# Mutating a nanobody against a Roseibacillus SCP domain-containing protein

Target, the SCP domain-containing protein from Roseibacillus: MLSLAFLLTSCGTKTVPVARLGASEQSLLTAINQYRKELGKSALEPSADLTDLAHKDALRRVTTGGGYVDHRQETGYERMLTLAGKVQGGEDYGSRLLEHWKKNPVQRAWLEGNYAGVGVGTAAATSGAETGVVLLGGFSGGI

Starting nanobody: EVQLVESGGGLVQAGGSLRLSCVASGITIRLDNMAWYRQPPGNERDWVATIYLGKTYYADSVKGRFTVSRDNAKNTLYLQMNSLEPEDTATYYCWDHQYDIWGQGTLVTVSS

Structure prediction before any mutation:
Amino acid sequence: MLSLAFLLTSCGTKTVPVARLGASEQSLLTAINQYRKELGKSALEPSADLTDLAHKDALRRVTTGGGYVDHRQETGYERMLTLAGKVQGGEDYGSRLLEHWKKNPVQRAWLEGNYAGVGVGTAAATSGAETGVVLLGGFSGGI
Amino acid sequence: EVQLVESGGGLVQAGGSLRLSCVASGITIRLDNMAWYRQPPGNERDWVATIYLGKTYYADSVKGRFTVSRDNAKNTLYLQMNSLEPEDTATYYCWDHQYDIWGQGTLVTVSS
């Protein structure tokens, strides 16, 4: 039971190591967790199931131009907050998207909250713009 | 197709009032999960006001002068702007959090 499957299958995967995320997802999560650390808050640790949904949501926004998806029904959380945004990909992607969300005090408060589950996903368009999605699941919301 | 369309902008003297409208079409949008932003000429887009789960929030520069309201029957979000000042001159945008979509904007010019 100490195979790679123990890390992925036999106990299930509830969190995703940062190194297994894509580059833009790592950049985004790192920026968020650095911000949280500056405020004395614990790091968010993404789960595999919410991260898969966040990636699919980001891809959908890129391919179809958006649309509403209620992820609560897929996951069983009582509350689900979605942080979404789009900035040019590349260097400092996570920091630039984080600054966009921090301008709005509701989205800023969501970055500072406590959650039972977190997902992080990104998707790039051919233009180089990258959509980022963070799913925040729990039983109490931010604002 | 989801669209947000702002209207109600125009030229107004300092101290005057305007009401902006944001009409959402193509989907059922939650009018209690939206925001107003503005972009002054030559500057970056900046946050103005948010409505979330029935609560409203305002940037310090507009508190007491601007009010967000909604009419669910018309699928419309409003921004009432009173006591306008020249620094309120900007293109105003509504934004939907869940869809991450913006309107085209409506220009407000406040003359001294």

The site includes helical target residues K103, P105, V106, Q107 and W110, loop residue N104, and a second patch around R61, G67, Y68 and A84. The nanobody's framework and CDR2 meet the first group, while CDR3 reaches both. Numbering runs sequentially along each chain, not by an antibody scheme.

All structures and outcomes here come from a structural model, so they are plausible but untested predictions. Every mutation is in the nanobody and is compared with the working design, the best up to that point.

## Step 1: H97W

H97W gives a predicted gain. In CDR3, H97 rests against only the target's W110, whereas W97 also reaches V106 and Q107. The nanobody's W95 picks up a contact with target H100 as well. The larger ring probably covers more of this helical face, and W97 enters the working design.

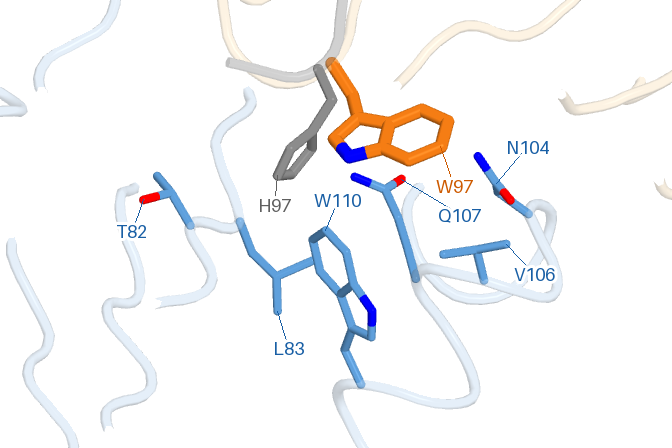
H97W near target V106, Q107 and W110, with the old side chain gray, the new one orange and target residues blue. Here and below, any dashes link polar atoms that lie close in one sampled model; the description keeps to bonds found in a majority of the models.

## Step 2: Y57S+Y99M+D100L

Y57S+Y99M+D100L produces a large predicted loss. Beforehand, Y57 in CDR2 lies against target P105 and V106, while in CDR3 Y99 meets target G67 and Y68, and D100 meets A84 and G85. The variant has no reliable modelled placement, so its contacts are unknown and no single mutation can be blamed.

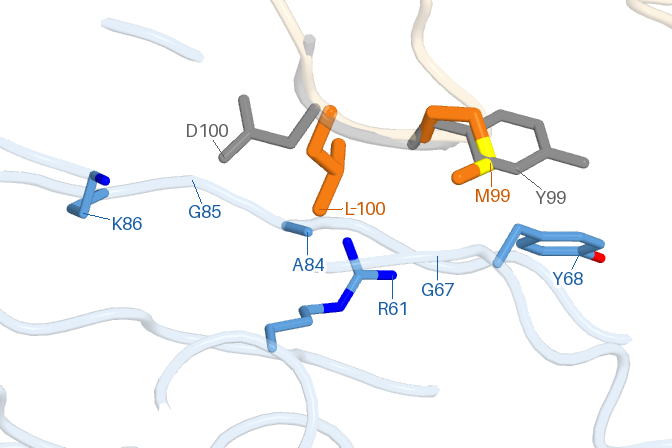
D100L and Y99M, overlaid on the earlier pose, near target G67, Y68, A84 and G85.

## Step 3: Y52M+Y57R+Y99I

With Y52M+Y57R+Y99I, the predicted loss is large. Three tyrosines go at once, including CDR2's Y52, which covers target V106 and W110. The model cannot settle on a binding position. Losing so much flat aromatic surface may be responsible, and the set is dropped.

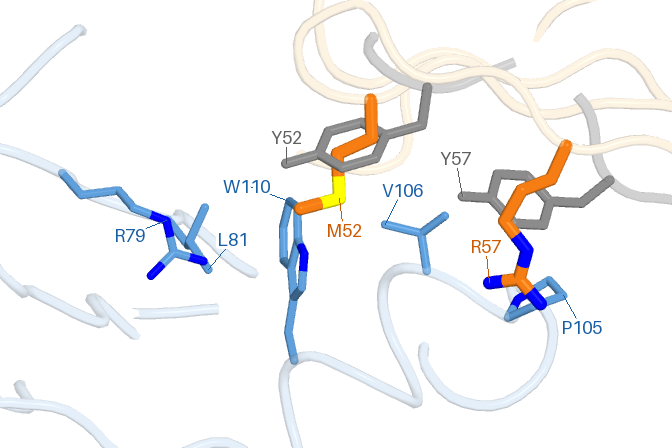
Y52M and Y57R beside target P105, V106 and W110.

## Step 4: Y52S+Y57W+Q98S

Y52S+Y57W+Q98S also brings a large predicted loss, without a dependable pose. Serine offers little to replace either Y52 on target V106 and W110 or CDR3's Q98 on target Y68. The effect of enlarging the ring at 57 cannot be separated from these truncations.

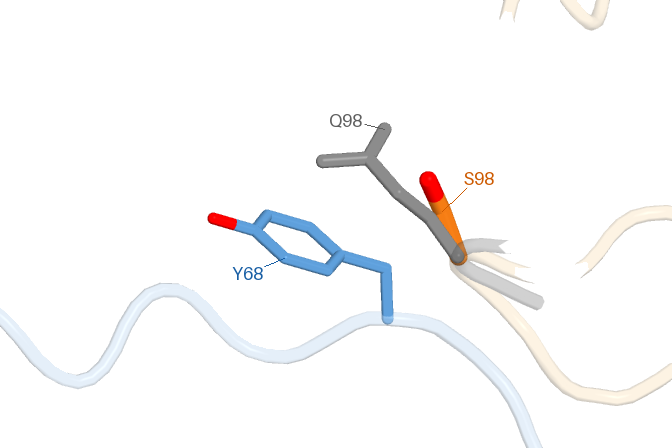
Q98S next to target Y68.

## Step 5: Y52W

Y52W alone causes a large predicted loss, and the complex becomes too uncertain to read. Aromatic character is evidently not enough here. The spot beside target V106 and W110 may suit tyrosine's size and shape better than a bulkier indole, so Y52 stays.

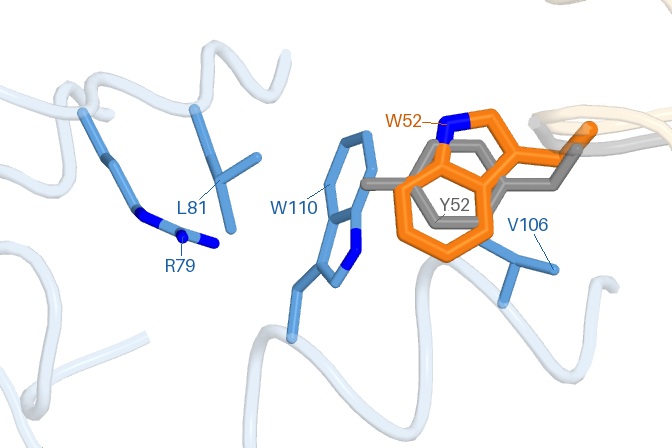
Y52W among target R79, L81, V106 and W110.

## Step 6: Y99D

Y99D yields a predicted gain. Y99 lies against target G67 and Y68, while D99 keeps the G67 contact and hydrogen-bonds to the backbone of Y68. An exposed loop backbone is a plausible partner for a short carboxylate.

Elsewhere, nanobody D100 forms a salt bridge with target K86. Framework Y37 bonds to the backbone of target H100, which W95 no longer touches. D99 is carried forward.

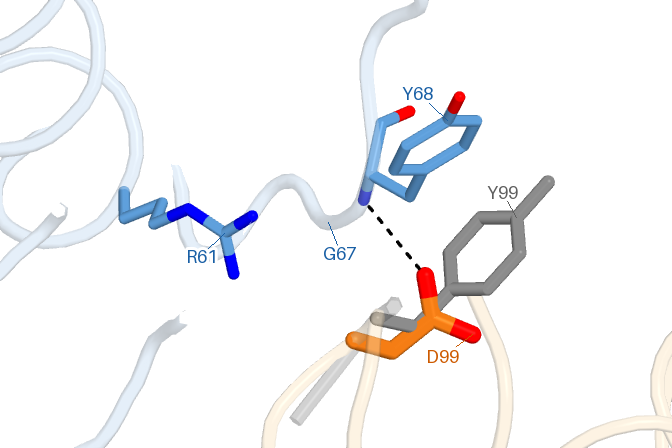
Y99D beside target R61, G67 and Y68.

## Step 7: N33L

N33L leaves the prediction essentially unchanged. Neither residue at this CDR1 position holds a lasting contact with the target, which probably explains the indifference. Nanobody Y37 trades its hydrogen bond to target H100 for packing, and W95 touches H100 again. The working design keeps N33.

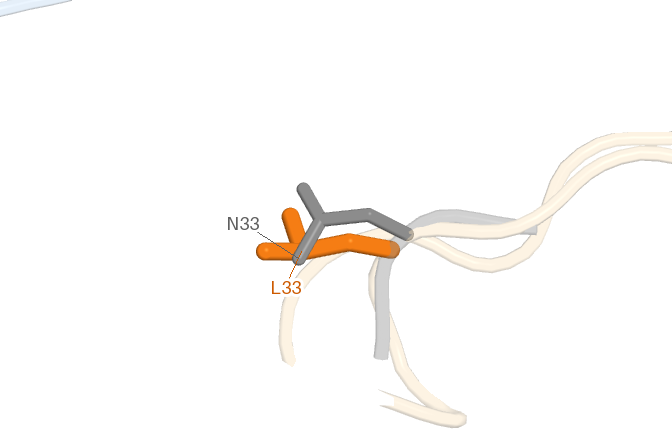
N33L, with no target residue near enough to draw.

## Step 8: Y52D+W97N+Q98N

A large predicted loss follows Y52D+W97N+Q98N, and no trustworthy pose emerges. Small polar groups replace two rings that cover target V106, and the residue against target Y68 is shortened. A charge beside nonpolar V106 and W110 may be costly, but the three effects are entangled.

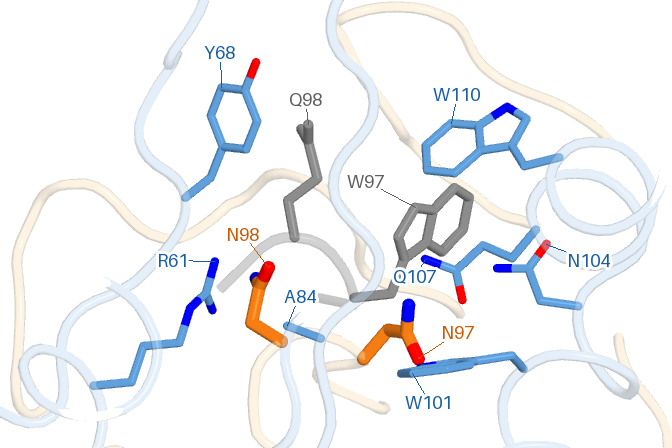
W97N and Q98N near target R61, Y68, Q107 and W110.

## Step 9: T50P

T50P results in a large predicted loss, with the nanobody's placement unresolved. T50, in CDR2, hydrogen-bonds to target N104. Proline has no hydroxyl to make that bond and may also distort the local backbone, so it is not kept.

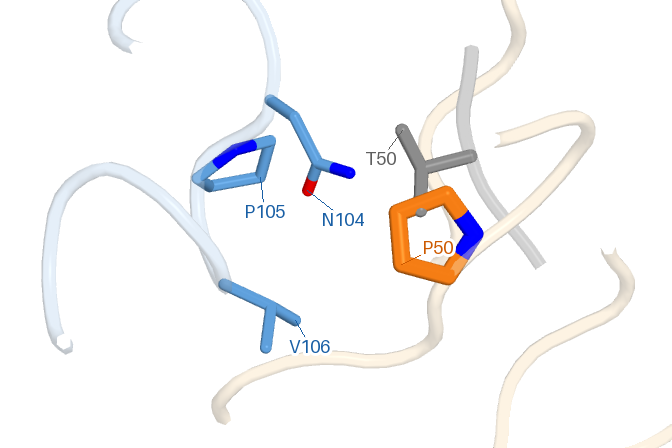
T50P by target N104, P105 and V106.

## Step 10: T50S+Y57W+W95L

T50S+Y57W+W95L delivers a large predicted gain. S50 preserves the hydrogen bond to target N104, and W57 covers P105 and V106 as the tyrosine did. In CDR3, W95 had contacted target Q107, but L95 only grazes H100.

Nanobody Y37 now packs against target H100 instead of bonding to its backbone, and the salt bridge from D100 to target K86 disappears. These contacts do not explain the size of the gain. All three mutations join the working design, with their shares unresolved by this step.

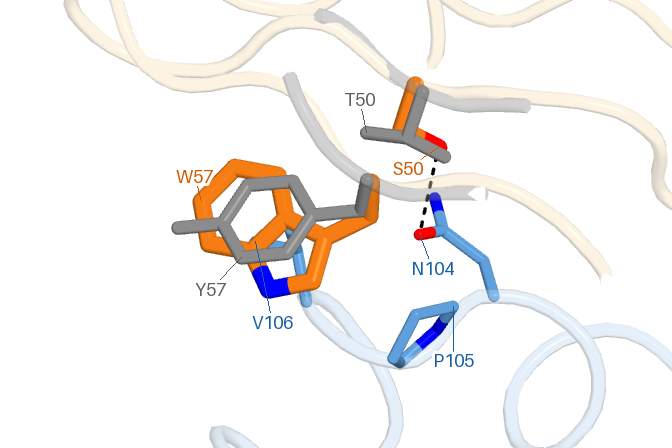
Y57W and T50S alongside target N104, P105 and V106.

## Step 11: Y52T+W97Y+D99L

For Y52T+W97Y+D99L, the model gives a large predicted loss and no convincing arrangement. The set shrinks both residues covering target V106 and W110, and leucine's side chain cannot reproduce D99's bond to the target Y68 backbone. Any of these could contribute.

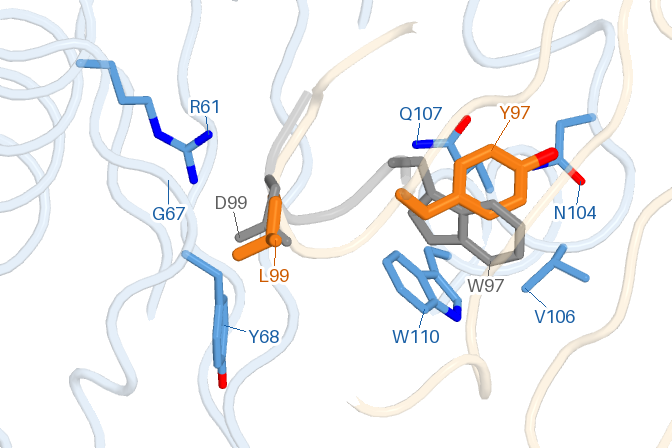
W97Y and D99L, superposed on the earlier pose, near target G67, Y68, V106 and W110.

## Step 12: W97H

Reverting with W97H makes no appreciable predicted difference. Like W97, histidine now contacts target V106, Q107 and W110. It also hydrogen-bonds to N104 and, through its backbone, to Q107.

The surrounding interface shifts: nanobody N33, Y37 and Q98 gain contacts, while R45 and W47 release target K103 and W102 releases H100. These trades may cancel, and tryptophan's advantage in step 1 appears to depend on the surrounding sequence. W97 remains.

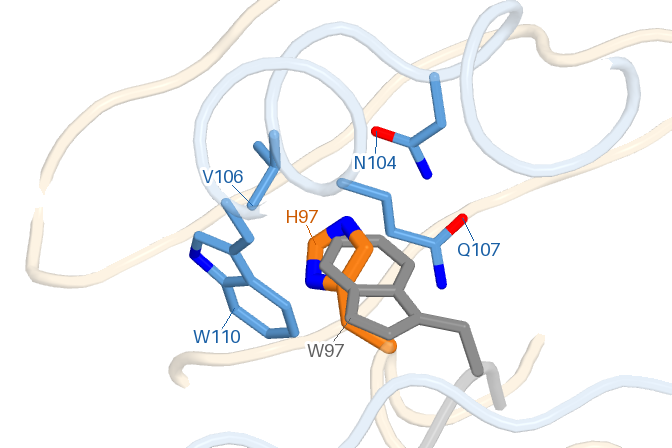
W97H facing target N104, V106, Q107 and W110.

## Step 13: S50T

S50T incurs a large predicted loss. Threonine still hydrogen-bonds to target N104 and also presses against it, but nanobody Q98 loses its contacts with target R61 and Y68. The extra methyl may shift the nanobody enough to loosen CDR3. This reversion shows that S50 matters in the step 10 combination, and serine is retained.

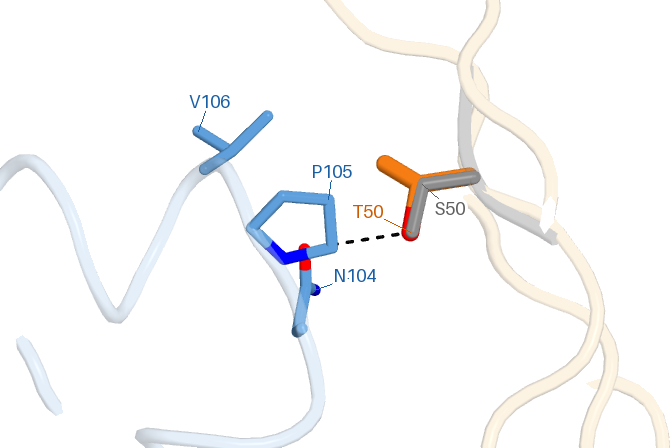
S50T adjacent to target N104, P105 and V106.

## Step 14: W57Y

After W57Y, the prediction is about level. Tyrosine keeps the contact with target V106 but gives up P105. Either ring seems adequate, so Y57W is unlikely to have driven the gain in step 10. The working design keeps W57.

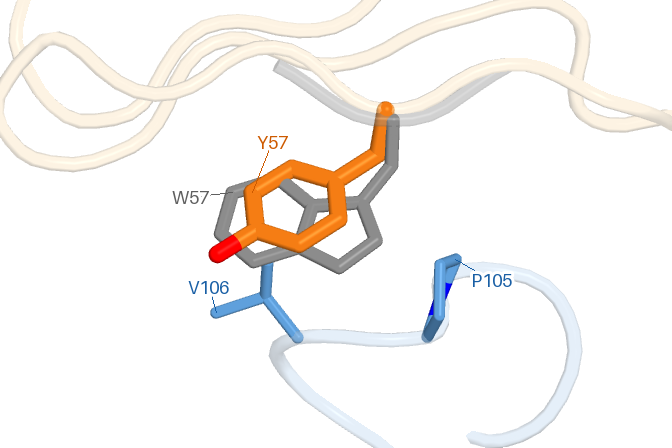
W57Y next to target P105 and V106.

## Step 15: Q98N

Q98N leads to a large predicted loss. Asparagine is just one methylene shorter, and it retains both the backbone hydrogen bond to target R61 and the packing against Y68. The contacts leave this result unexplained. Q98 stays.

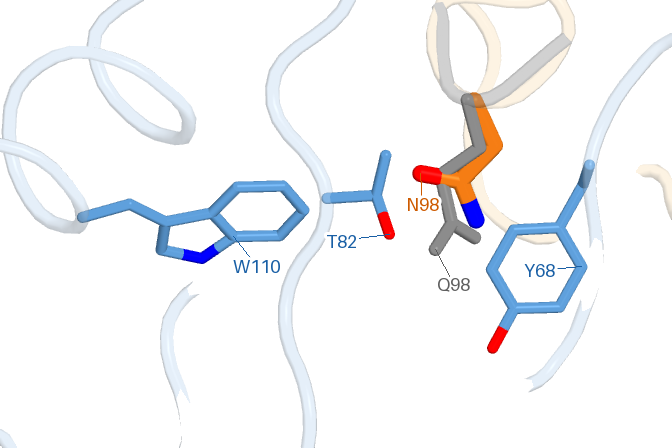
Q98N near target Y68, T82 and W110.

## The final design

The best design overall comes from step 10 and carries T50S+Y57W+W95L+H97W+Y99D. It shows a large predicted gain over the start, and its interface is modelled with confidence.

Final sequence: EVQLVESGGGLVQAGGSLRLSCVASGITIRLDNMAWYRQPPGNERDWVASIYLGKTWYADSVKGRFTVSRDNAKNTLYLQMNSLEPEDTATYYCLDWQDDIWGQGTLVTVSS

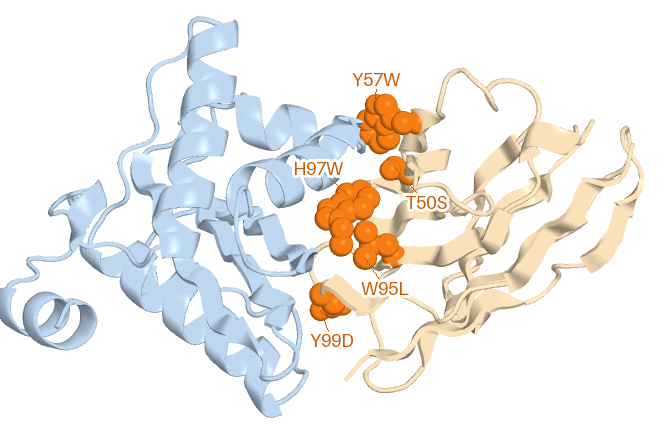
The whole final complex, with the target pale blue, the nanobody pale orange and the side chains that differ from the start as orange spheres.

## What this target wants

The predictions favor rings over the target's P105, V106 and W110: tyrosine at nanobody position 52, tryptophan or tyrosine at 57, and tryptophan or, in the final background, histidine at 97. Target N104 is best met by a small hydroxyl, serine at 50.

At the target's R61, G67 and Y68, the model prefers glutamine at 98 and aspartate at 99, with nanobody D100 resting on target A84 and G85. The framework completes the interface, with R45, D46 and W47 at target K103, and Y37 and W102 at target H100. Leucine at 95 is compatible, though never tested alone.

The predictions argue against tryptophan at 52, proline at 50, and even the conservative changes S50T and Q98N in the final design. Every variant replacing Y52 fares badly, although most carry other mutations too.